Side-chain swaps in a nanobody against LSm3

The starting design was a 121-residue nanobody, modelled against the U6 snRNA-associated Sm-like protein LSm3. It sat across the target's strands and neighbouring loops, using all three of its binding loops (CDRs).

Target sequence: MADDADQQQTTNTVEEPLDLIRLSLDERIYVKMRNDRELRGRLHAYDQHLNMILGDVEETVTTIEIDEETYEEIYKSTKRNIPMLFVRGDGVVLVAPPLRVG

Starting design: DVQLVESGGGLVQAGGSLRLSCAASGFIERIVLEYWGRQAPGKGREWVSDITWRRGITYYASSVKGRFTISRDNAKNTLYLQMNNLKPEDTALYYCVKVYLDSSGSFQQVWGQGTQVTVSS

Modelled complex:
């Protein structure tokens, strides 16, 4: 019976978000990162820490600038295409499978 | 421990073809992705093509799509890159990379030293 607890501790138990990521393998995926960075790309590989390798990535970074004269918030978005991107899992906020992105 | 050795590079005229091979010195367990990159003088490293492990789906950089073909021979544990209609801008050191999961389930990479491809006009 102690072996069952040890076996459970040694298995790679995937949380529900990781199950959704697994189903997105070889499909397009939406990844929301911290600091207002959004990624849309194909999921080539992932690990248990939500690290991912994405291909054909469209990165959108949104920044807010304050006009020092009017104090008005100015939203600026920059888009980049990245052929292959390593995503660190510790920066991931949200992952959406193709049904949500598409 | 395991080393990747590329071969098949060389000097070729524009419009020509080469086939690169990437052989591993031993087995790497739990591979998740295999890819080719290249590095030209004065440029950073550029991803060229990859093939996913589970479904074997291939992807290509826009600069090589339609000219290059990545493939894998599972029986020989060898990764290939067929390069057709080569252009001078394809001149670079080509290297293969295998991405695998270690015992903790984290990404690890093995890199080859590369094979030189030089395309003359």
């Amino acid at each position: 019976m102690a072996d069952d607890a040890d076996q459970q501790q040694t298995t790679n138990t995937v949380e529900e978000p990781l199950d959704l990521i697994r189903l997105s393998l070889d499909e397009r995926i939406y990844v929301k990162m911290r600091n207002d960075r959004e990624l849309r790309g194909r999921l080539h590989a992932y690990d248990q820490h939500l690290n991912m390798i994405l291909g054909d990535v469209e990165e959108t970074v949104t920044t807010i600038e304050i006009d020092e004269e009017t104090y008005e918030e100015i939203y600026k978005s920059t888009k980049r295409n990245i052929p292959m991107l390593f995503v660190r899992g510790d920066g991931v906020v949200l992952v959406a499978p193709p049904l949500r992105v598409g | 421990d395991v080393q990747l050795v590329e071969s098949g590079g060389g000097l070729v005229q524009a419009g020509g073809s080469l086939r690169l091979s990437c052989a591993a010195s031993g087995f790497i367990e739990r591979i998740v992705l295999e890819y080719w990159g290249r590095q030209a003088p004065g440029k950073g490293r550029e991803w060229v093509s990859d093939i996913t492990w589970r479904r074997g789906i291939t992807y290509y950089a826009s600069s090589v799509k339609g000219r290059f073909t990545i493939s894998r021979d599972n029986a020989k544990n060898t990764l290939y890159l067929q390069m057709n209609n080569l252009k001078p801008e394809d001149t670079a050191l080509y290297y293969c990379v295998k991405v695998y999961l270690d015992s903790s389930g984290s990404f690890q990479q093995v890199w080859g030293q590369g094979t030189q491809v030089t395309v003359s006009s």

Residues are numbered sequentially along each chain, not by an antibody scheme. In CDR3, F107 nestled among target A45, Y46, D47, N51, M52, I53 and F86, and its backbone hydrogen-bonded to D47. CDR1 rested on target H44, A45 and I53. CDR2 faced a more polar patch of target D26, E27, R42 and H44, while framework W47 lay against target P83 and M84.

All structures and outcomes here were computed, and none was confirmed by experiment. Each design added one swap to the best design so far and was compared with it.

The first swap was Y59→H in CDR2, where tyrosine lay against target R42 and H44. Under this swap, predicted binding was about the same, and the starting design stayed in place. Histidine kept both contacts and hydrogen-bonded to R42, suggesting that either ring could serve.

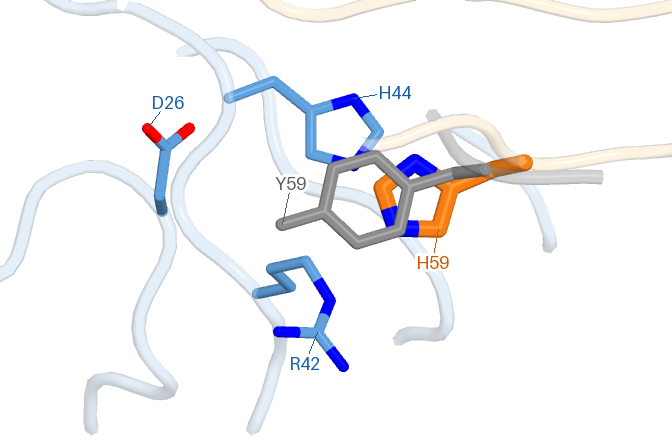
Y59→H beside target D26, R42 and H44, with the old side chain gray, the new one orange and target residues blue. Throughout, dashed lines are the polar contacts of just the one model drawn; some don't hold up in repeat predictions, and the text doesn't count them.

V99→Y replaced a CDR3 valine touching target I53. Its computed effect on binding was neutral, so valine stayed. Tyrosine also leaned on I53, and the extra bulk seemed to be tolerated without adding anything.

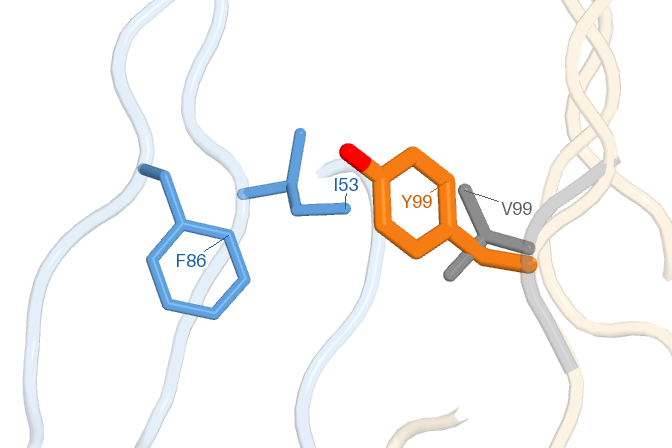
V99→Y with target I53 and F86.

I57→S changed a CDR2 isoleucine resting against target D26. Predicted binding increased, and the swap was carried forward. Serine hydrogen-bonded to D26, and binder Y59 now did too. A charged carboxylate probably preferred hydroxyl partners to a hydrocarbon neighbour.

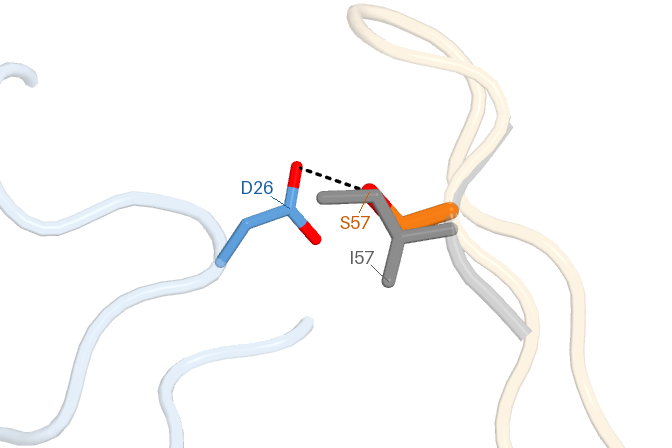
I57→S with target D26.

T52→H altered a CDR2 threonine that only grazed target D26 and H44. The design was flagged as likely to bind far more loosely in the model. It could not be placed reliably, so its contacts were unknown, but the ring may have been too large for the space.

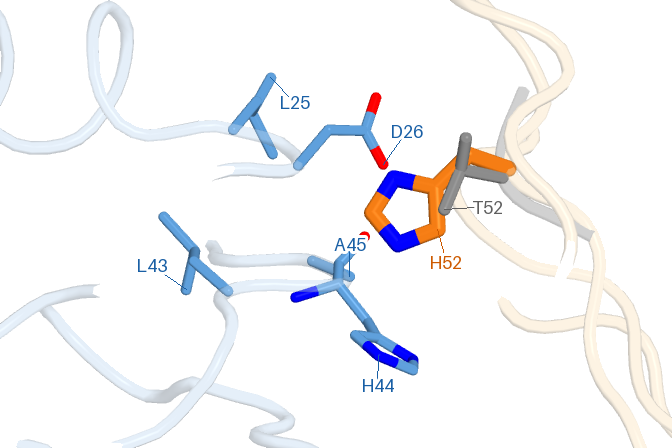
T52→H overlaid on the earlier pose, near target D26 and H44.

V99→G removed the binder side chain that met target I53. With this swap made, the nanobody was expected to grip far more loosely, and no dependable arrangement emerged. Since valine and tyrosine both served, covering I53 probably mattered, though glycine could also have made the backbone too flexible.

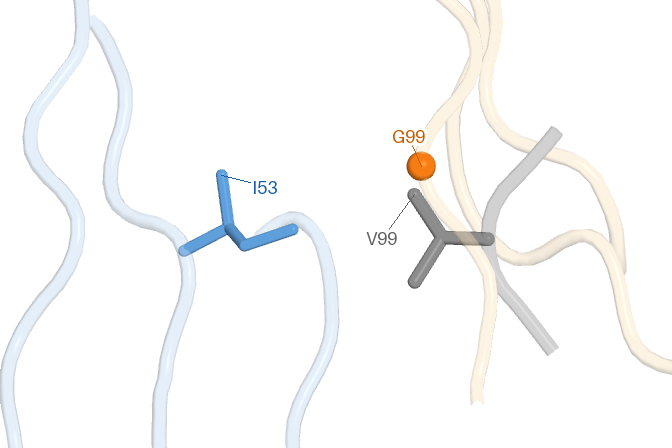
V99→G with target I53.

V32→I lengthened a CDR1 side chain sitting on target A45. In this variant, predicted recognition was far poorer, and the binding position was uncertain. Isoleucine adds just one carbon, which suggested a very close fit around valine.

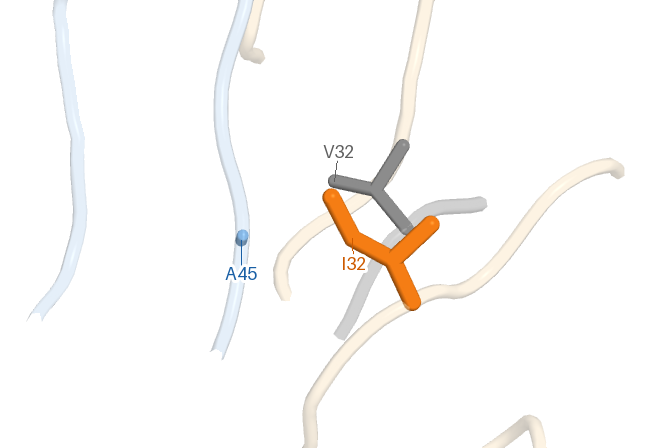
V32→I with target A45.

L33→S exchanged the CDR1 leucine lying against target H44 and I53. Under this swap, modelled binding was far worse, with no trustworthy structure to inspect. A small polar serine presumably could not cover the surface that leucine had buried.

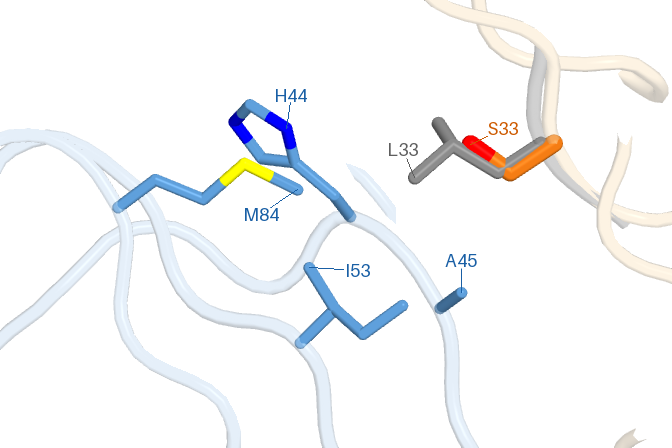
L33→S overlaid on the earlier pose, with target H44, A45, I53 and M84.

T52→K put lysine where the binder's threonine brushed target D26 and H44. The computed verdict was strongly unfavorable, and the complex was left unresolved. Although lysine could in principle pair with D26, this result and the histidine one both pointed to a shortage of room.

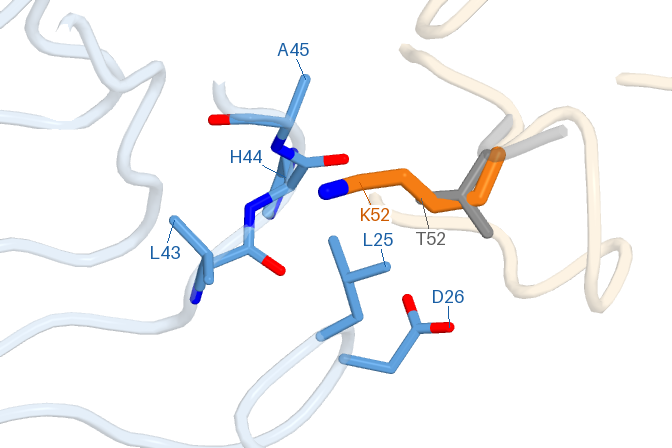
T52→K overlaid on the earlier pose, near target D26 and H44.

V32→W placed tryptophan at the binder's contact with target A45. Predicted binding fell sharply, and no convincing placement was found. Like isoleucine, tryptophan probably overfilled a spot suited to valine.

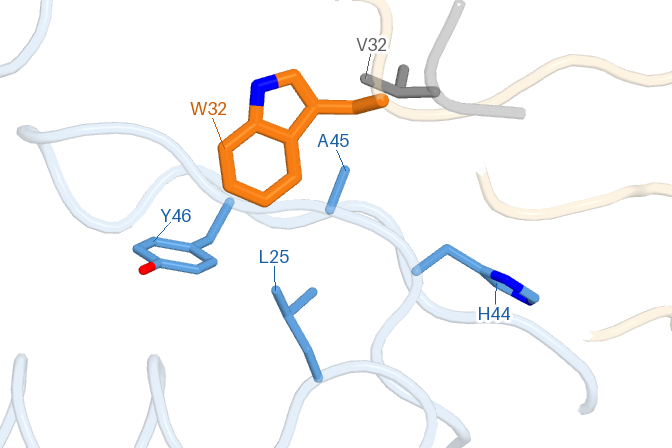
V32→W with target L25, H44, A45 and Y46.

F107→Y added a hydroxyl to the CDR3 ring held among target Y46, I53, F86 and their neighbours. The prediction marked it as much looser than the best design so far, without settling on a binding position. The pocket may have offered the hydroxyl neither space nor a hydrogen-bond partner.

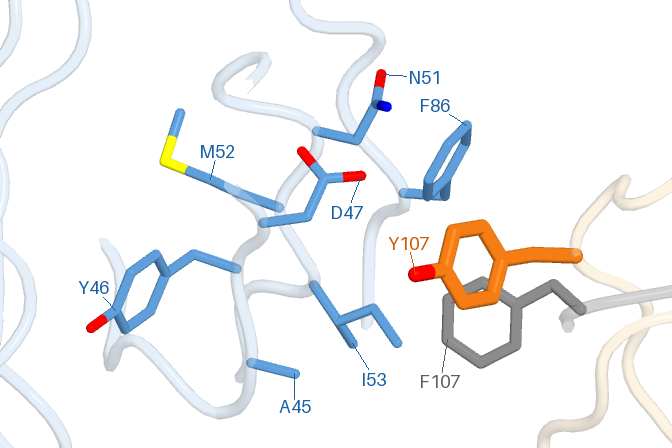
F107→Y among target residues including Y46, I53 and F86.

W53→A trimmed a CDR2 tryptophan that had no consistent contact with the target. Once it was made, the nanobody was predicted to grip more tightly, and the swap joined I57→S. Alanine had no lasting contact either, so direct contacts did not explain the gain. Losing the bulky ring may have let the loop settle better.

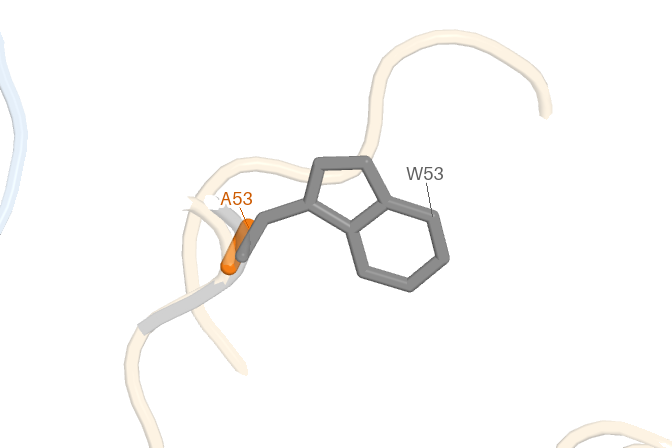
W53→A, with no target residue near enough to draw.

F107→Q put an amide in place of the binder ring reaching between target Y46, I53 and F86. In this variant, modelled recognition was much poorer, and the contacts could not be read reliably. Burying a polar amide costs interactions with water, which this pocket probably did not repay.

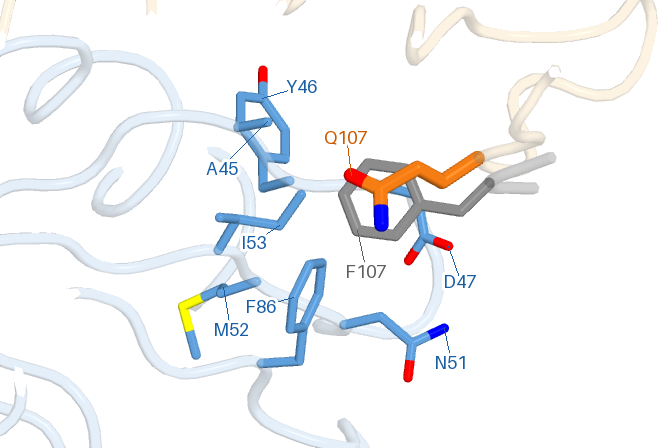
F107→Q among target residues including Y46, N51 and I53.

F107→R replaced the same ring, in the same target pocket, with arginine. Under this swap, predicted binding was far worse, and the nanobody had no well-defined position. Even with target D47 nearby, a long charged side chain seemed a poor substitute for a nonpolar ring.

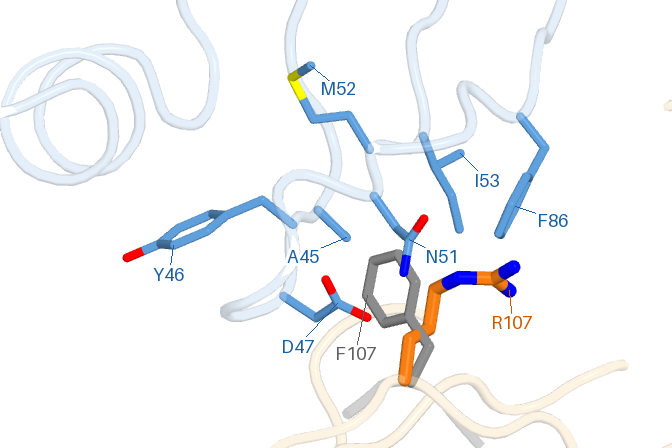
F107→R overlaid on the earlier pose, near target D47, M52 and I53.

Q109→F changed a CDR3 glutamine that only skimmed target F86. The computed effect was favorable, and the swap was carried forward with I57→S and W53→A. Phenylalanine pressed against target I53 and F86, likely extending the hydrophobic contact around binder F107.

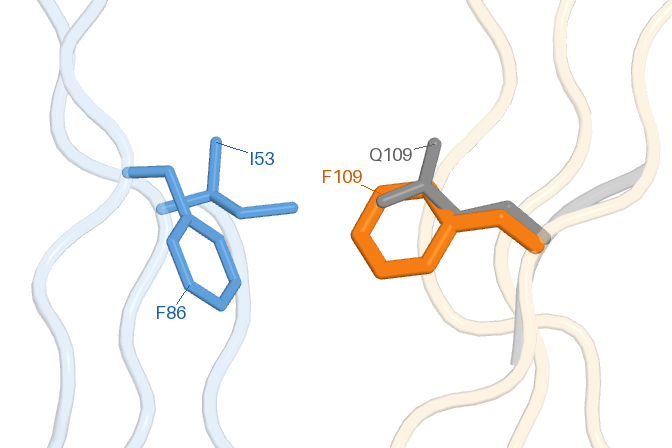
Q109→F with target I53 and F86.

L101→Y replaced a CDR3 leucine resting on target D47. Predicted binding showed a large decrease. Tyrosine kept that contact and hydrogen-bonded to the backbone of target Y46, while binder R55 gained a salt bridge to target D26. However, binder T52 lost target H44, and binder R54 lost both its contact with target L25 and its hydrogen bond to the backbone of target R22. The larger ring may have shifted the nanobody at CDR2's expense.

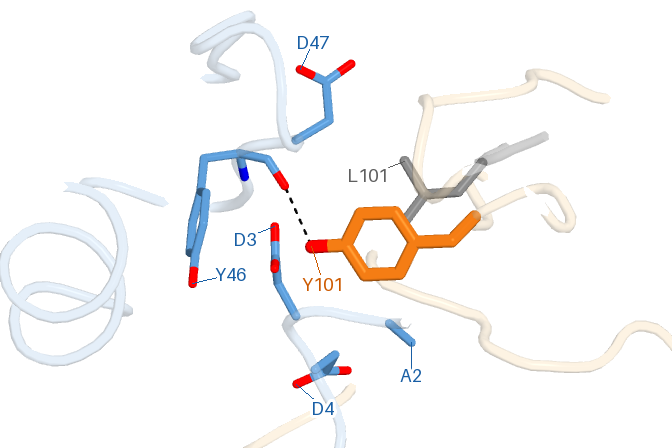
L101→Y with target A2, D3, D4, Y46 and D47.

G105→I gave a side chain to a CDR3 glycine whose backbone hydrogen-bonded to that of target Q48. The model flagged it as probably looser than the best design so far. The bond survived and isoleucine added contact with Q48, so the contacts did not account for the loss. Perhaps the loop needed a shape that glycine adopts more easily.

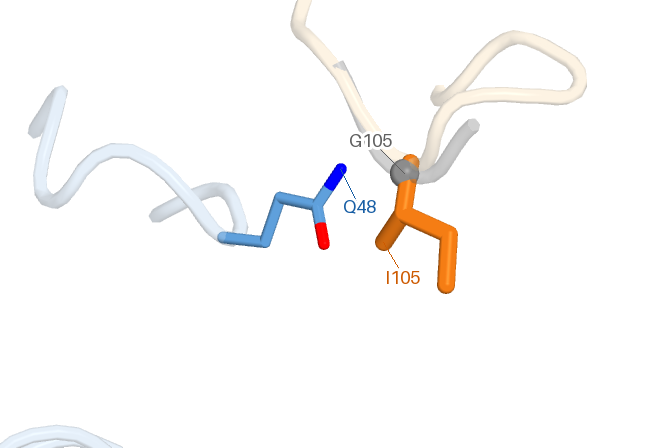
G105→I with target Q48.

F107→L put leucine where the binder's ring touched target A45, M52, F86 and the rest of the pocket. With this swap, the expected grip was weaker. Leucine kept target Y46, D47, N51 and I53, along with the backbone hydrogen bond, but no longer reached A45, M52 or F86. Binder Y59 also lost its bond to target D26. Leucine apparently had suitable chemistry but underfilled the pocket.

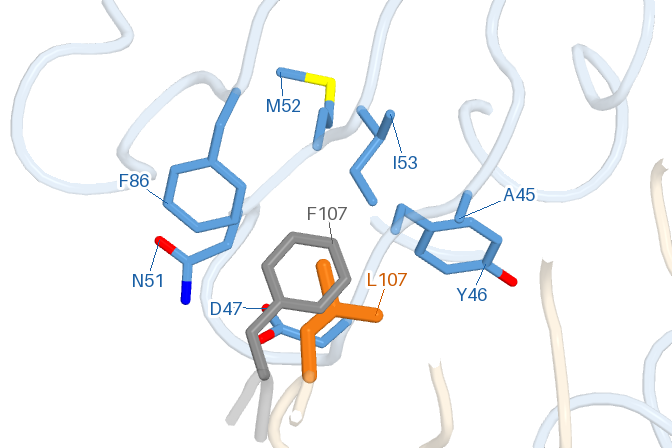
F107→L among target residues including A45, M52 and F86.

L101→R introduced a positive charge where the binder's leucine met target D47. In this variant, predicted recognition was poorer. Arginine lay against target Y46 and hydrogen-bonded to its backbone, without forming a salt bridge to D47. As with tyrosine, the new bond seemed not to make up for leucine's compact fit.

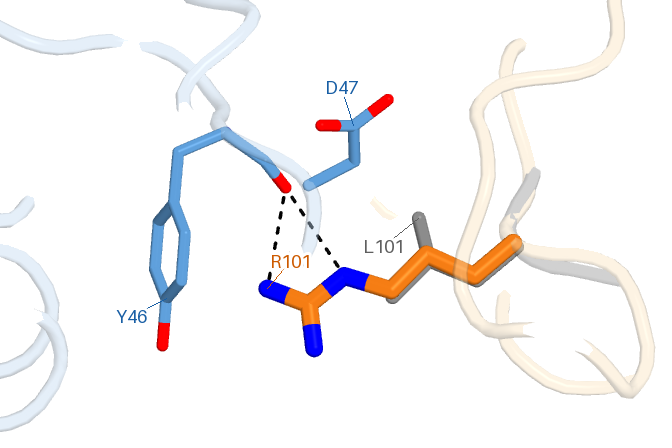
L101→R with target Y46 and D47.

F107→R was made again, now with binder F109 present, replacing the ring that still lay among target Y46, I53 and F86. Under this swap, computed binding was again far worse, with no reliable placement. The added ring nearby evidently could not stand in for F107.

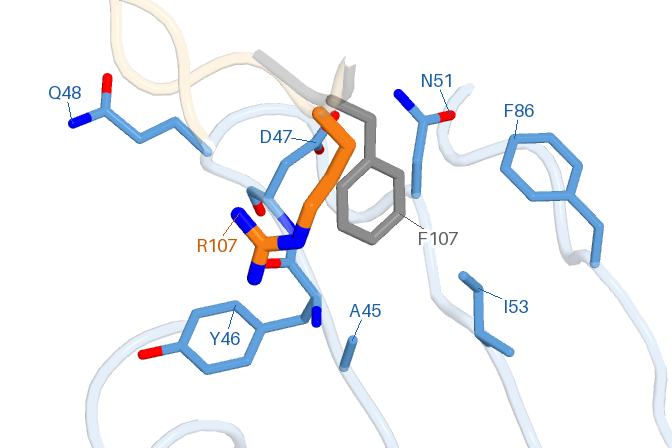
F107→R overlaid on the earlier pose, near target D47, Q48 and I53.

The best design overall combined I57→S, W53→A and Q109→F. Its predicted binding was far better than that of the starting design, although its modelled interface was only moderately certain.

Final design: DVQLVESGGGLVQAGGSLRLSCAASGFIERIVLEYWGRQAPGKGREWVSDITARRGSTYYASSVKGRFTISRDNAKNTLYLQMNNLKPEDTALYYCVKVYLDSSGSFQFVWGQGTQVTVSS

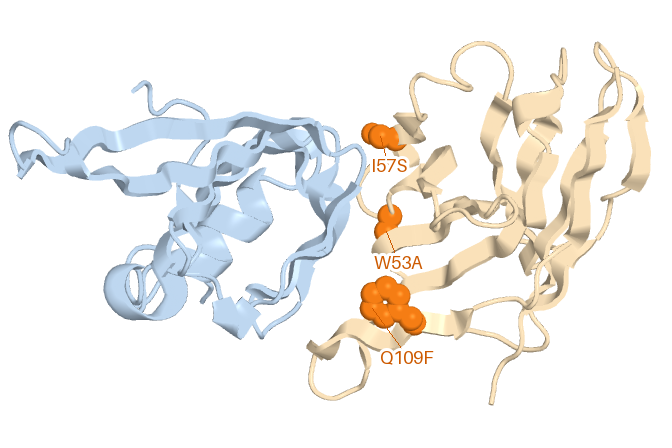
The final complex, with the target pale blue, the binder pale orange and side chains that differ from the start as orange spheres.

Against this target, the predictions favored a closely fitted nonpolar cover over target A45, I53 and F86. On the binder, that meant phenylalanine at 107, a second phenylalanine at 109, valine at 32, leucine at 33, and a side chain at 99 able to reach target I53. Alongside these, they favored leucine at binder position 101 and glycine at 105.

Facing target D26 and H44, the predictions favored a compact threonine at binder position 52, tyrosine or histidine at 59, and serine over isoleucine at 57, although serine's own bond to D26 was not evident in the final model. Alanine was preferred to tryptophan at binder position 53. They argued against enlarging binder positions 32 or 52, stripping down 33 or 99, putting polar groups at 107, or trading an existing fit for an extra hydrogen bond.